# Fitting a nanobody to a bacterial carrier domain

The target is a carrier domain-containing protein from Pseudomonadota, and the sequence shown may be just one domain of it. The site is mostly helical, a patch of hydrophobic side chains mixed with polar and acidic ones.

Target sequence: MEPKQLVDALIAIIGQIQTDSELECPPLTGATKPVGAVPEFDSKVWPVATTILATEINVPIPDDVNIFIDETTKAPRSIEEIAVFVCELQKKQGEKQAAA

Starting nanobody (VHH) sequence: QLQLVETGGGLVKPGGSLRLSCVVSGFNSPIYPMAWVRQAPGKELEWVSSISMFGFTTTYEDSVKGRFTISTDNAKNTLYLQMSSLKPEDTAVYYCARPNGLLSPRYYWGQGTQVTVSS

Computed backbone of the complex, before any changes:
């Protein structure tokens, strides 16, 4: 899956979560950092958003992997950065299967 | 008010084909993961097929793989199940299912459509 498709999917997933929670949602773009910019988008919601995305792309995302915050720098990722990060996880998954 | 309506069932001979439809109407018509389930007479509900929120991933129960295809038409808010190579054991009431919300454990079900595969 291409990063642009993942950006569109993330925007829709986050938007629908906010709607289902009766929360406001700012206009979302690839530059948006969900942690910080989206009301009440915290660690209770991250697993739901992660699971929906992982199911969509059929790529497992380990429970100890945080797609929303870079744990090395502690910096929130933008939606575009999340998409790139997930694409790299997808590539690594494919390389492991090919090497086996 | 959220409403799911299944159509397209009927009587068909073994080896035949049917296409089931599930029209979703109600509030904001948002996109959700969806599923088909079925219940044969005297049996428990059985999961048949699921489609992810945007349709990039589909999954099937083993006995229907290669014979059934799940798909969506988001412009029409419609979920489909294309069934081919139908067998008598496919006889059941077929339901479409959709979650109430992405954070909710509850699912909505339609009224179902009867599929009968018989000589």
């Amino acid at each position: 899956m291409e990063p642009k498709q993942l950006v569109d999917a993330l925007i829709a997933i986050i938007g629908q979560i906010q709607t289902d929670s009766e929360l406001e949602c700012p206009p979302l773009t690839g530059a948006t950092k969900p942690v910080g910019a989206v009301p009440e988008f915290d660690s209770k919601v991250w697993p739901v958003a992660t699971t929906i995305l992982a199911t969509e792309i059929n790529v497992p995302i380990p429970d100890d992997v945080n797609i929303f915050i870079d744990e090395t720098t502690k910096a929130p990722r933008s939606i575009e950065e999340i998409a790139v990060f997930v694409c790299e996880l997808q590539k690594k998954q494919g390389e492991k299967q090919a090497a086996a | 008010q959220l409403q799911l309506v299944e159509t397209g069932g009927g009587l068909v001979k073994p080896g035949g084909s049917l296409r089931l439809s599930c029209v979703v109407s109600g509030f904001n018509s948002p996109i959700y993961p969806m599923a088909w389930v079925r219940q044969a007479p005297g049996k428990e509900l059985e999961w048949v097929s699921s489609i992810s929120m945007f349709g990039f991933t589909t999954t099937y129960e083993d006995s229907v793989k290669g014979r059934f295809t799940i798909s969506t038409d988001n412009a029409k808010n419609t979920l489909y199940l294309q069934m081919s190579s139908l067998k008598p054991e496919d006889t059941a009431v077929y339901y479409c299912a959709r979650p109430n919300g992405l954070l909710s454990p509850r699912y909505y079900w339609g009224q179902g459509t009867q599929v009968t595969v018989s000589s």

Residues are numbered sequentially along each chain, without an antibody numbering scheme. The nanobody's CDR1 loop meets target Gln16 and Asp20, CDR2 gathers around target Glu56, and CDR3 reaches target Ile17, Val48 and Ile52.

Every structure and binding effect here is predicted by computation, and none is measured in a laboratory. Each mutant is compared with the baseline, the best design so far.

## 1. L102Y

Problem: Leu102 in CDR3 rests against target Gln16, Ile17 and Ile52, and its backbone hydrogen-bonds to Asp20. What does tyrosine do here?

Solution: The modelled interaction gets much weaker, and the mutant has no reliable placement on the target. The ring is probably too large for the space leucine fills.

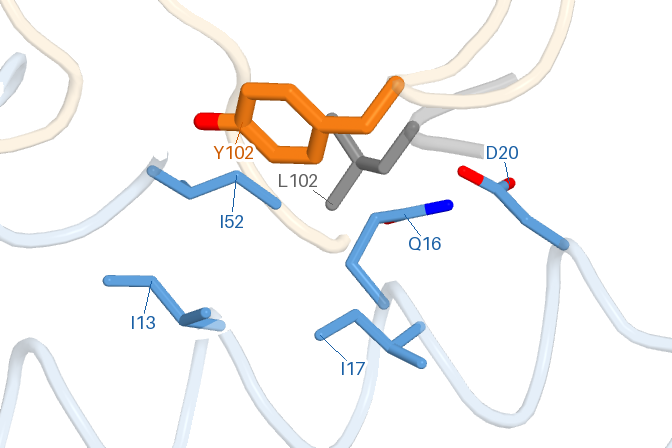
L102Y, with the old side chain in gray, the new one in orange, and target Ile13, Gln16, Ile17, Asp20 and Ile52 in blue. Throughout, dashed lines are the polar contacts of just the one model drawn; a bond that most other predictions lack is treated as absent in the text.

## 2. S52R

Problem: Ser52 in CDR2 touches target Glu56 and hydrogen-bonds to it. How does a positively charged arginine compare?

Solution: It is predicted to be very damaging, and no convincing complex emerges. Opposite charges attract, but arginine likely cannot fit where the small serine sits.

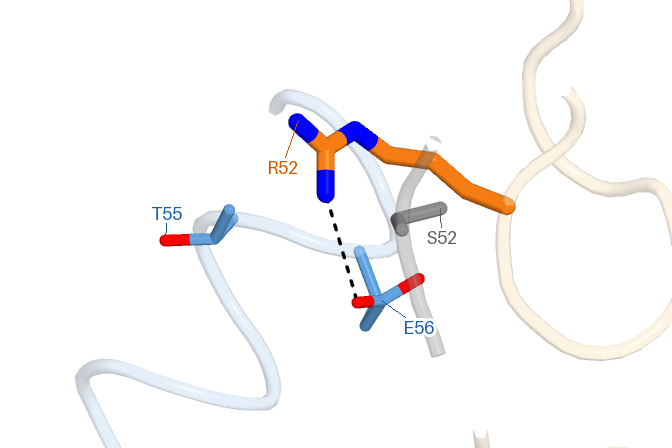
S52R beside target Thr55 and Glu56.

## 3. F54L

Problem: Phe54 in CDR2 lies against target Ala9, Ala12, Ile13 and Glu56, with a backbone hydrogen bond to Glu56. What happens when it becomes leucine?

Solution: The edit is predicted to boost binding and joins the baseline. Leu54 keeps those contacts except Ile13, while binder Tyr32 loses its hydrogen bond to target Gln16. These losses do not explain the gain, though leucine may sit more comfortably against the helix.

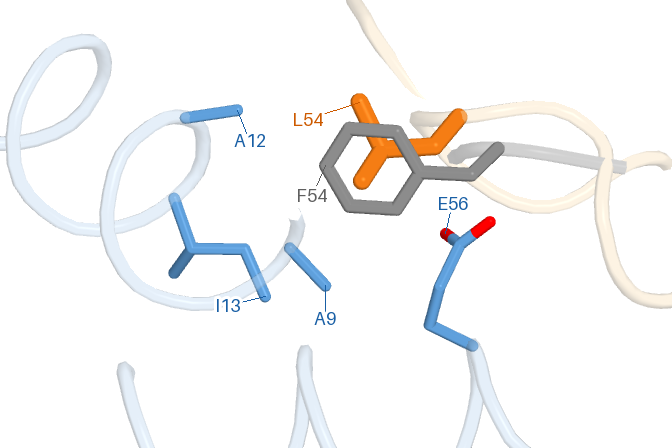
F54L with target Ala9, Ala12, Ile13 and Glu56.

## 4. L102V

Problem: Binder Leu102 now touches target Gln16, Ile17, Asp20 and Ile52, and keeps its backbone bond to Asp20. How does the shorter valine fare?

Solution: Valine is expected to hurt, so leucine stays. Val102 reaches the isoleucines but loses Gln16 and Asp20, hydrogen bond included. It seems too short to span this surface.

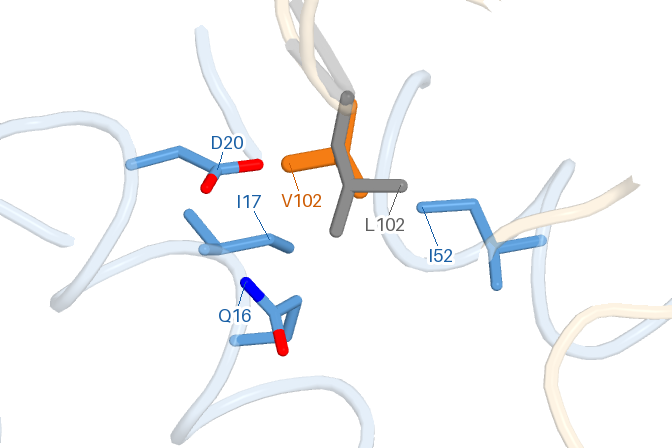
L102V with target Gln16, Ile17, Asp20 and Ile52.

## 5. L102Q

Problem: Glutamine is close to leucine in size but ends in an amide. What if it takes binder Leu102's place among target Gln16, Ile17, Asp20 and Ile52?

Solution: Predicted binding diminishes sharply, and the bound arrangement becomes uncertain. An amide pressed against isoleucines would probably shed water without gaining hydrogen-bond partners in return.

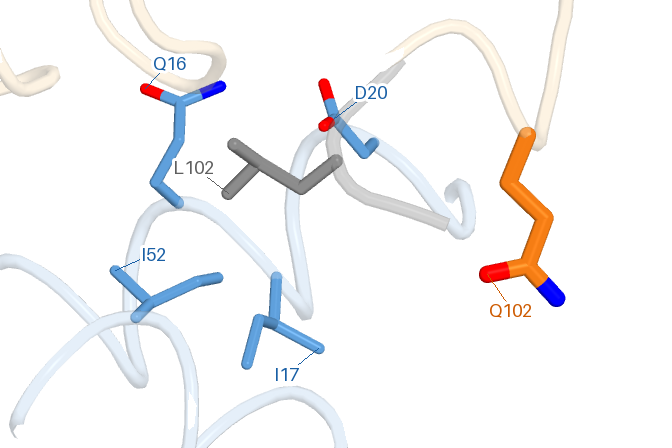
L102Q laid onto the baseline's pose, with target Gln16, Ile17, Asp20 and Ile52.

## 6. M53H

Problem: Met53 in CDR2 contacts target Ile13, Gln16 and Ile52, while its backbone bonds to Glu56. What follows from putting histidine here?

Solution: The modelled interaction gets far weaker, leaving no trustworthy structure to inspect. Flexible, nonpolar methionine can presumably mould itself to the isoleucines in a way that a rigid, polar ring cannot.

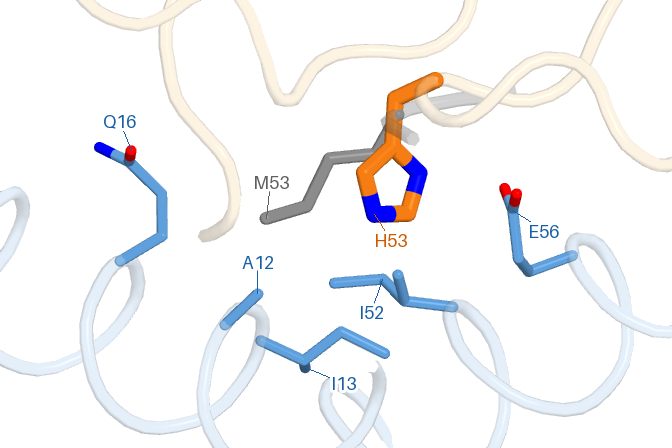
M53H among target Ala12, Ile13, Gln16, Ile52 and Glu56.

## 7. F56L

Problem: The binder's Phe56, in CDR2, touches the target's Met1 and Glu56 and makes a backbone hydrogen bond to that glutamate. What does leucine change?

Solution: Leucine is predicted to be advantageous, and the baseline now carries F54L and F56L. Leu56 gives up Met1 but holds Glu56 as before, and binder Thr57 gains contact with target Asn58. The smaller side chain may let the loop settle better.

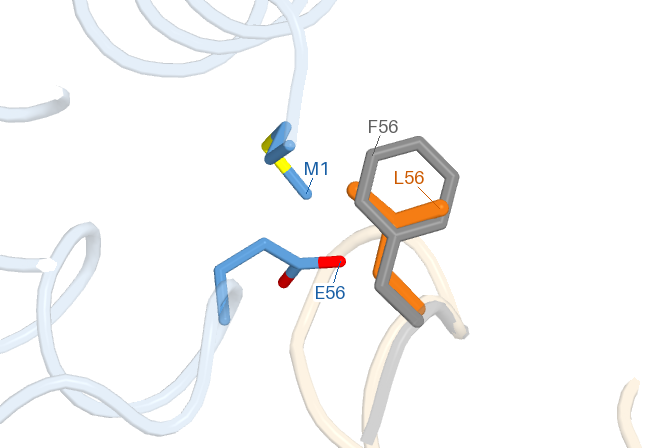
F56L near target Met1 and Glu56.

## 8. L102V

Problem: On this baseline, binder Leu102 still meets target Gln16, Ile17, Asp20 and Ile52. What does valine do alongside F56L?

Solution: It is expected to hurt badly. Val102 keeps the isoleucines and, this time, the backbone bond to Asp20, but no longer lies against Gln16 or Asp20. Binder Ile31 loses its backbone bond to target Gln16, which binder Tyr32 now touches. Since both valine mutants fall behind, poorer side-chain fit is a likelier cause than the Asp20 bond.

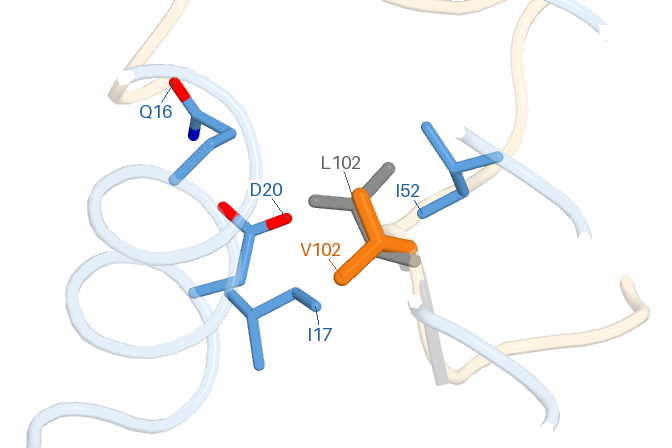
L102V beside target Gln16, Ile17, Asp20 and Ile52.

## 9. L54F

Problem: Binder Leu54 contacts target Ala9, Ala12 and Glu56. What happens if phenylalanine returns, now that binder position 56 is leucine?

Solution: The edit is predicted to diminish binding greatly, so Leu54 stays. The ring regains target Ile13, and binder Tyr32 touches and hydrogen-bonds to target Gln16. However, binder Ile31 loses its backbone bond to Gln16, and binder Leu102 no longer rests against target Asp20. The ring may shift the whole nanobody, at a cost to the other loops.

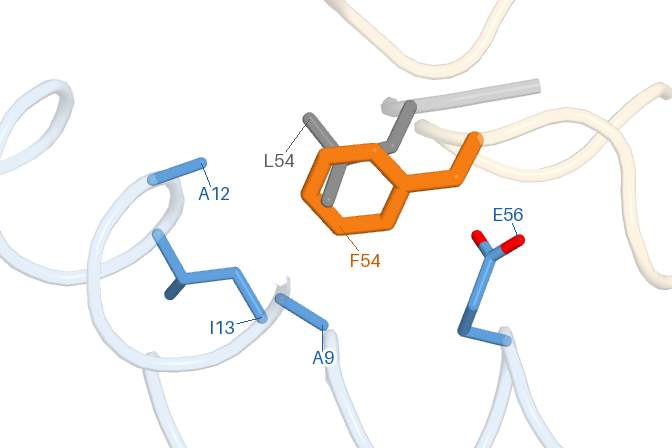
L54F with target Ala9, Ala12, Ile13 and Glu56.

## 10. T57P

Problem: Thr57 in CDR2 hydrogen-bonds to the backbone of target Glu56 and touches Asn58. How does the loop respond to proline?

Solution: Proline is predicted to be highly damaging, and the mutant cannot be placed with confidence. With neither a hydroxyl nor a backbone NH, proline cannot donate a hydrogen bond, and its ring may also distort the loop.

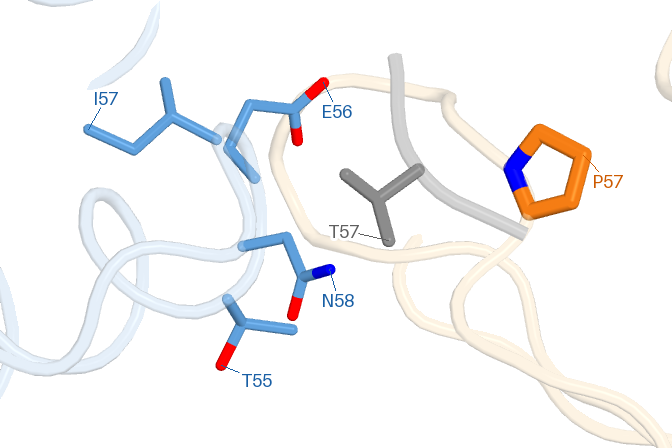
T57P overlaid on the baseline's pose, with target Thr55, Glu56, Ile57 and Asn58.

## 11. S52K

Problem: Binder Ser52 sits against target Thr55 and Glu56 and hydrogen-bonds to the glutamate. What about lysine, a slimmer cation than arginine?

Solution: The modelled interaction gets much weaker, with no dependable bound structure. As with arginine, crowding probably outweighs any attraction to the acid.

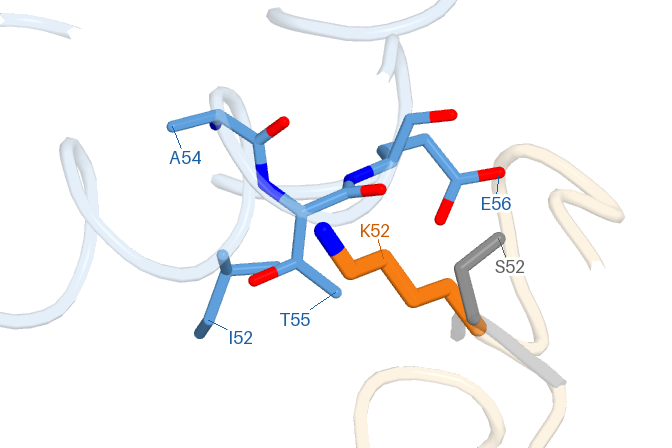
S52K laid onto the baseline's pose, with target Ile52, Ala54, Thr55 and Glu56.

## 12. L102I

Problem: Isoleucine has leucine's atoms, branched differently. How does it serve in place of binder Leu102, against target Gln16, Ile17, Asp20 and Ile52?

Solution: The swap is expected to hurt. Ile102 keeps all the same partners, but binder Ile31 loses its backbone bond to target Gln16. Branching next to the backbone, a feature shared with valine, may alter how the nanobody sits.

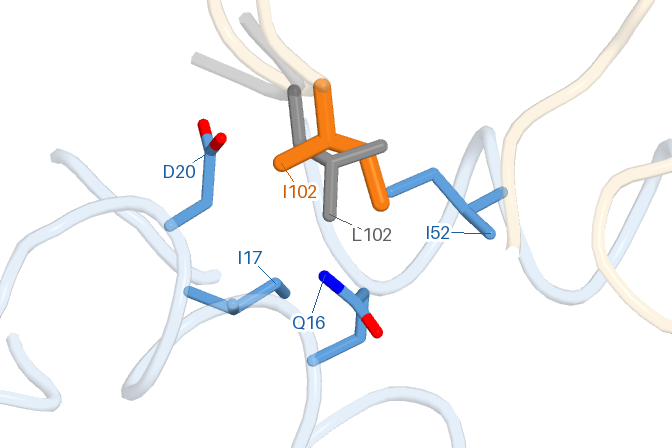
L102I with target Gln16, Ile17, Asp20 and Ile52.

## 13. T57R

Problem: Binder Thr57 touches target Asn58 and bonds to the backbone of Glu56. What does arginine bring to this position?

Solution: Predicted binding diminishes, and threonine stays. Arg57 keeps Asn58 but loses the hydrogen bond. Binder Ser52 no longer rests against target Glu56, and binder Gly55 loses its backbone bond to it, although binder Leu54 gains target Ile13. The edit appears to loosen the loop's hold on the glutamate.

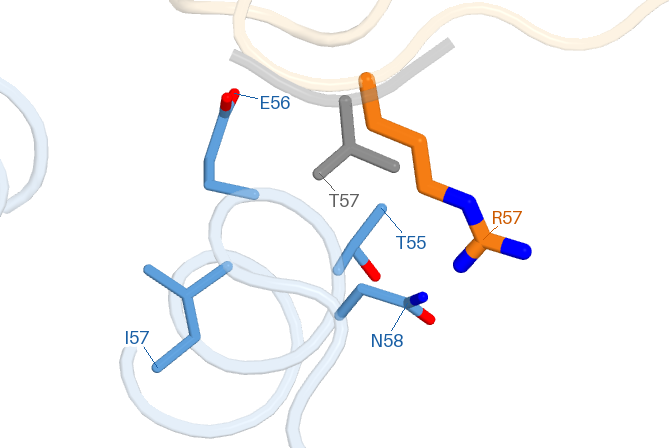
T57R near target Thr55, Glu56, Ile57 and Asn58.

## 14. I31P

Problem: Ile31 in CDR1 meets target Gln16 only through a backbone hydrogen bond. What does proline do here?

Solution: The modelled interaction gets much stronger, and I31P enters the baseline. Pro31 keeps the bond, as its carbonyl can still accept one, and now also nestles against Gln16. Binder Ser29 gains a backbone bond to the same glutamine. Proline probably steadies CDR1 in a shape that suits it.

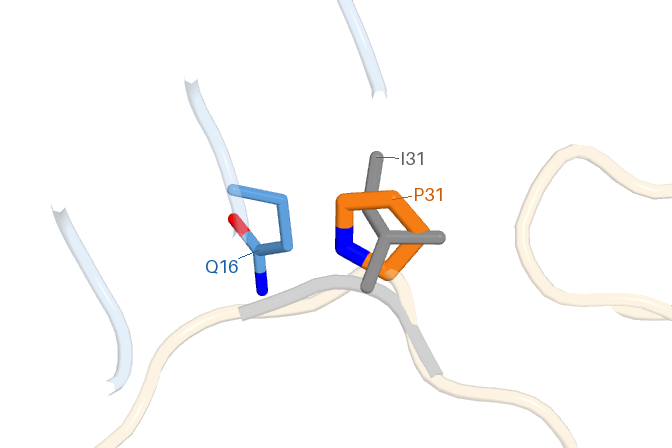
I31P beside target Gln16.

## 15. P30D

Problem: The neighbouring Pro30 in CDR1 only grazes target Gln16. What happens when it becomes aspartate?

Solution: The edit is predicted to be very damaging. Asp30 merely brushes target Gln16 and Thr19, while binder Ser29 loses its bond to Gln16 and binder Pro31 no longer nestles there. Pro30 likely matters by shaping the loop, and a negative charge on a loop facing target Asp20 may add to the cost.

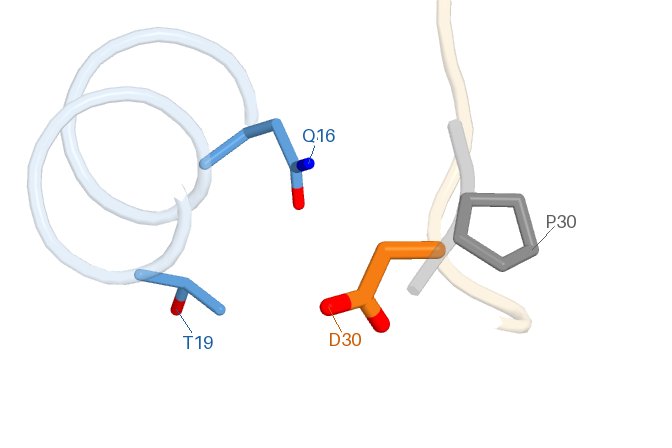
P30D with target Gln16 and Thr19.

## 16. S52T

Problem: Binder Ser52 touches target Thr55 and Glu56 and hydrogen-bonds to the latter. What about threonine, which keeps the hydroxyl and adds a methyl group?

Solution: Threonine is expected to hurt, so serine stays. The local contacts survive, but binder Met53 loses target Ile52, and target Gln16 loses its bond to binder Ser29 and its close fit with binder Pro31. Even one methyl group may nudge the nanobody out of position.

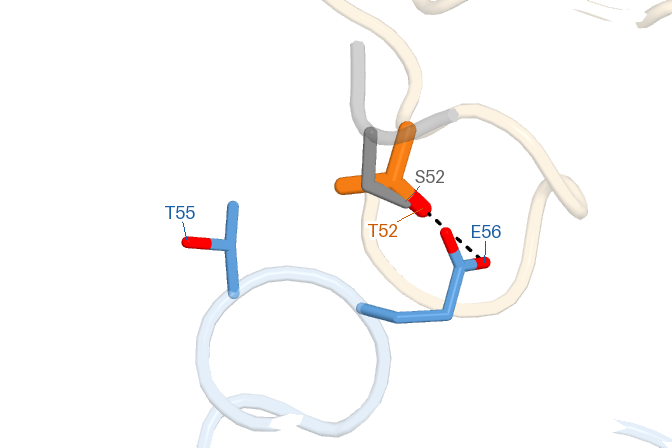
S52T beside target Thr55 and Glu56.

## What the target wants

The best design overall is mutant 14, which carries I31P, F54L and F56L. Its interface is modelled with confidence, and its predicted binding is much stronger than that of the start.

Final sequence: QLQLVETGGGLVKPGGSLRLSCVVSGFNSPPYPMAWVRQAPGKELEWVSSISMLGLTTTYEDSVKGRFTISTDNAKNTLYLQMSSLKPEDTAVYYCARPNGLLSPRYYWGQGTQVTVSS

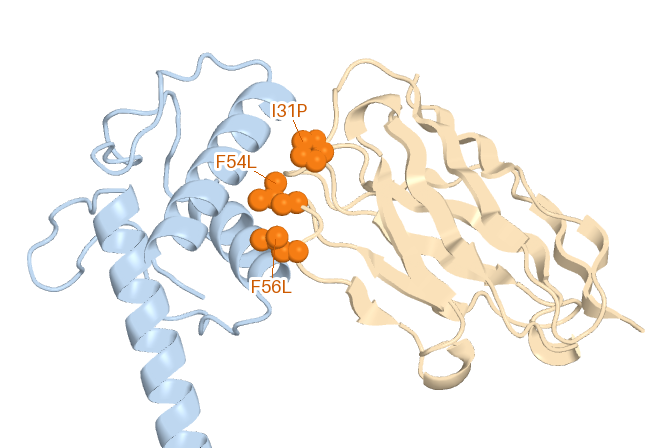
The whole final complex, with the target in pale blue, the binder in pale orange and the side chains changed by I31P, F54L and F56L as orange spheres.

The predictions favor a CDR2 that surrounds target Glu56 with hydrogen bonds, from binder Ser52, Thr57 and the backbone of residues 53 to 56. They prefer a small serine at 52, flexible methionine at 53 against target Ile13 and Ile52, and leucine over phenylalanine at 54 and 56.

In CDR3 they favor leucine at 102, spanning target Gln16, Ile17, Asp20 and Ile52. In CDR1 they favor prolines at 30 and 31, which appear to present the loop's backbone to target Gln16. Binder Asn28 and Tyr32 bond to target Asp20, and binder Leu103 covers target Val45 and Val48, though no mutant tests these positions.

The predictions argue against long cations at binder positions 52 and 57, despite the nearby acid, and against threonine at 52, histidine at 53, proline at 57 and aspartate at 30. At 102, the shorter, bulkier, polar and differently branched replacements all fall behind leucine. On this modelled surface, side-chain fit and loop shape appear to count for more than added bulk or charge.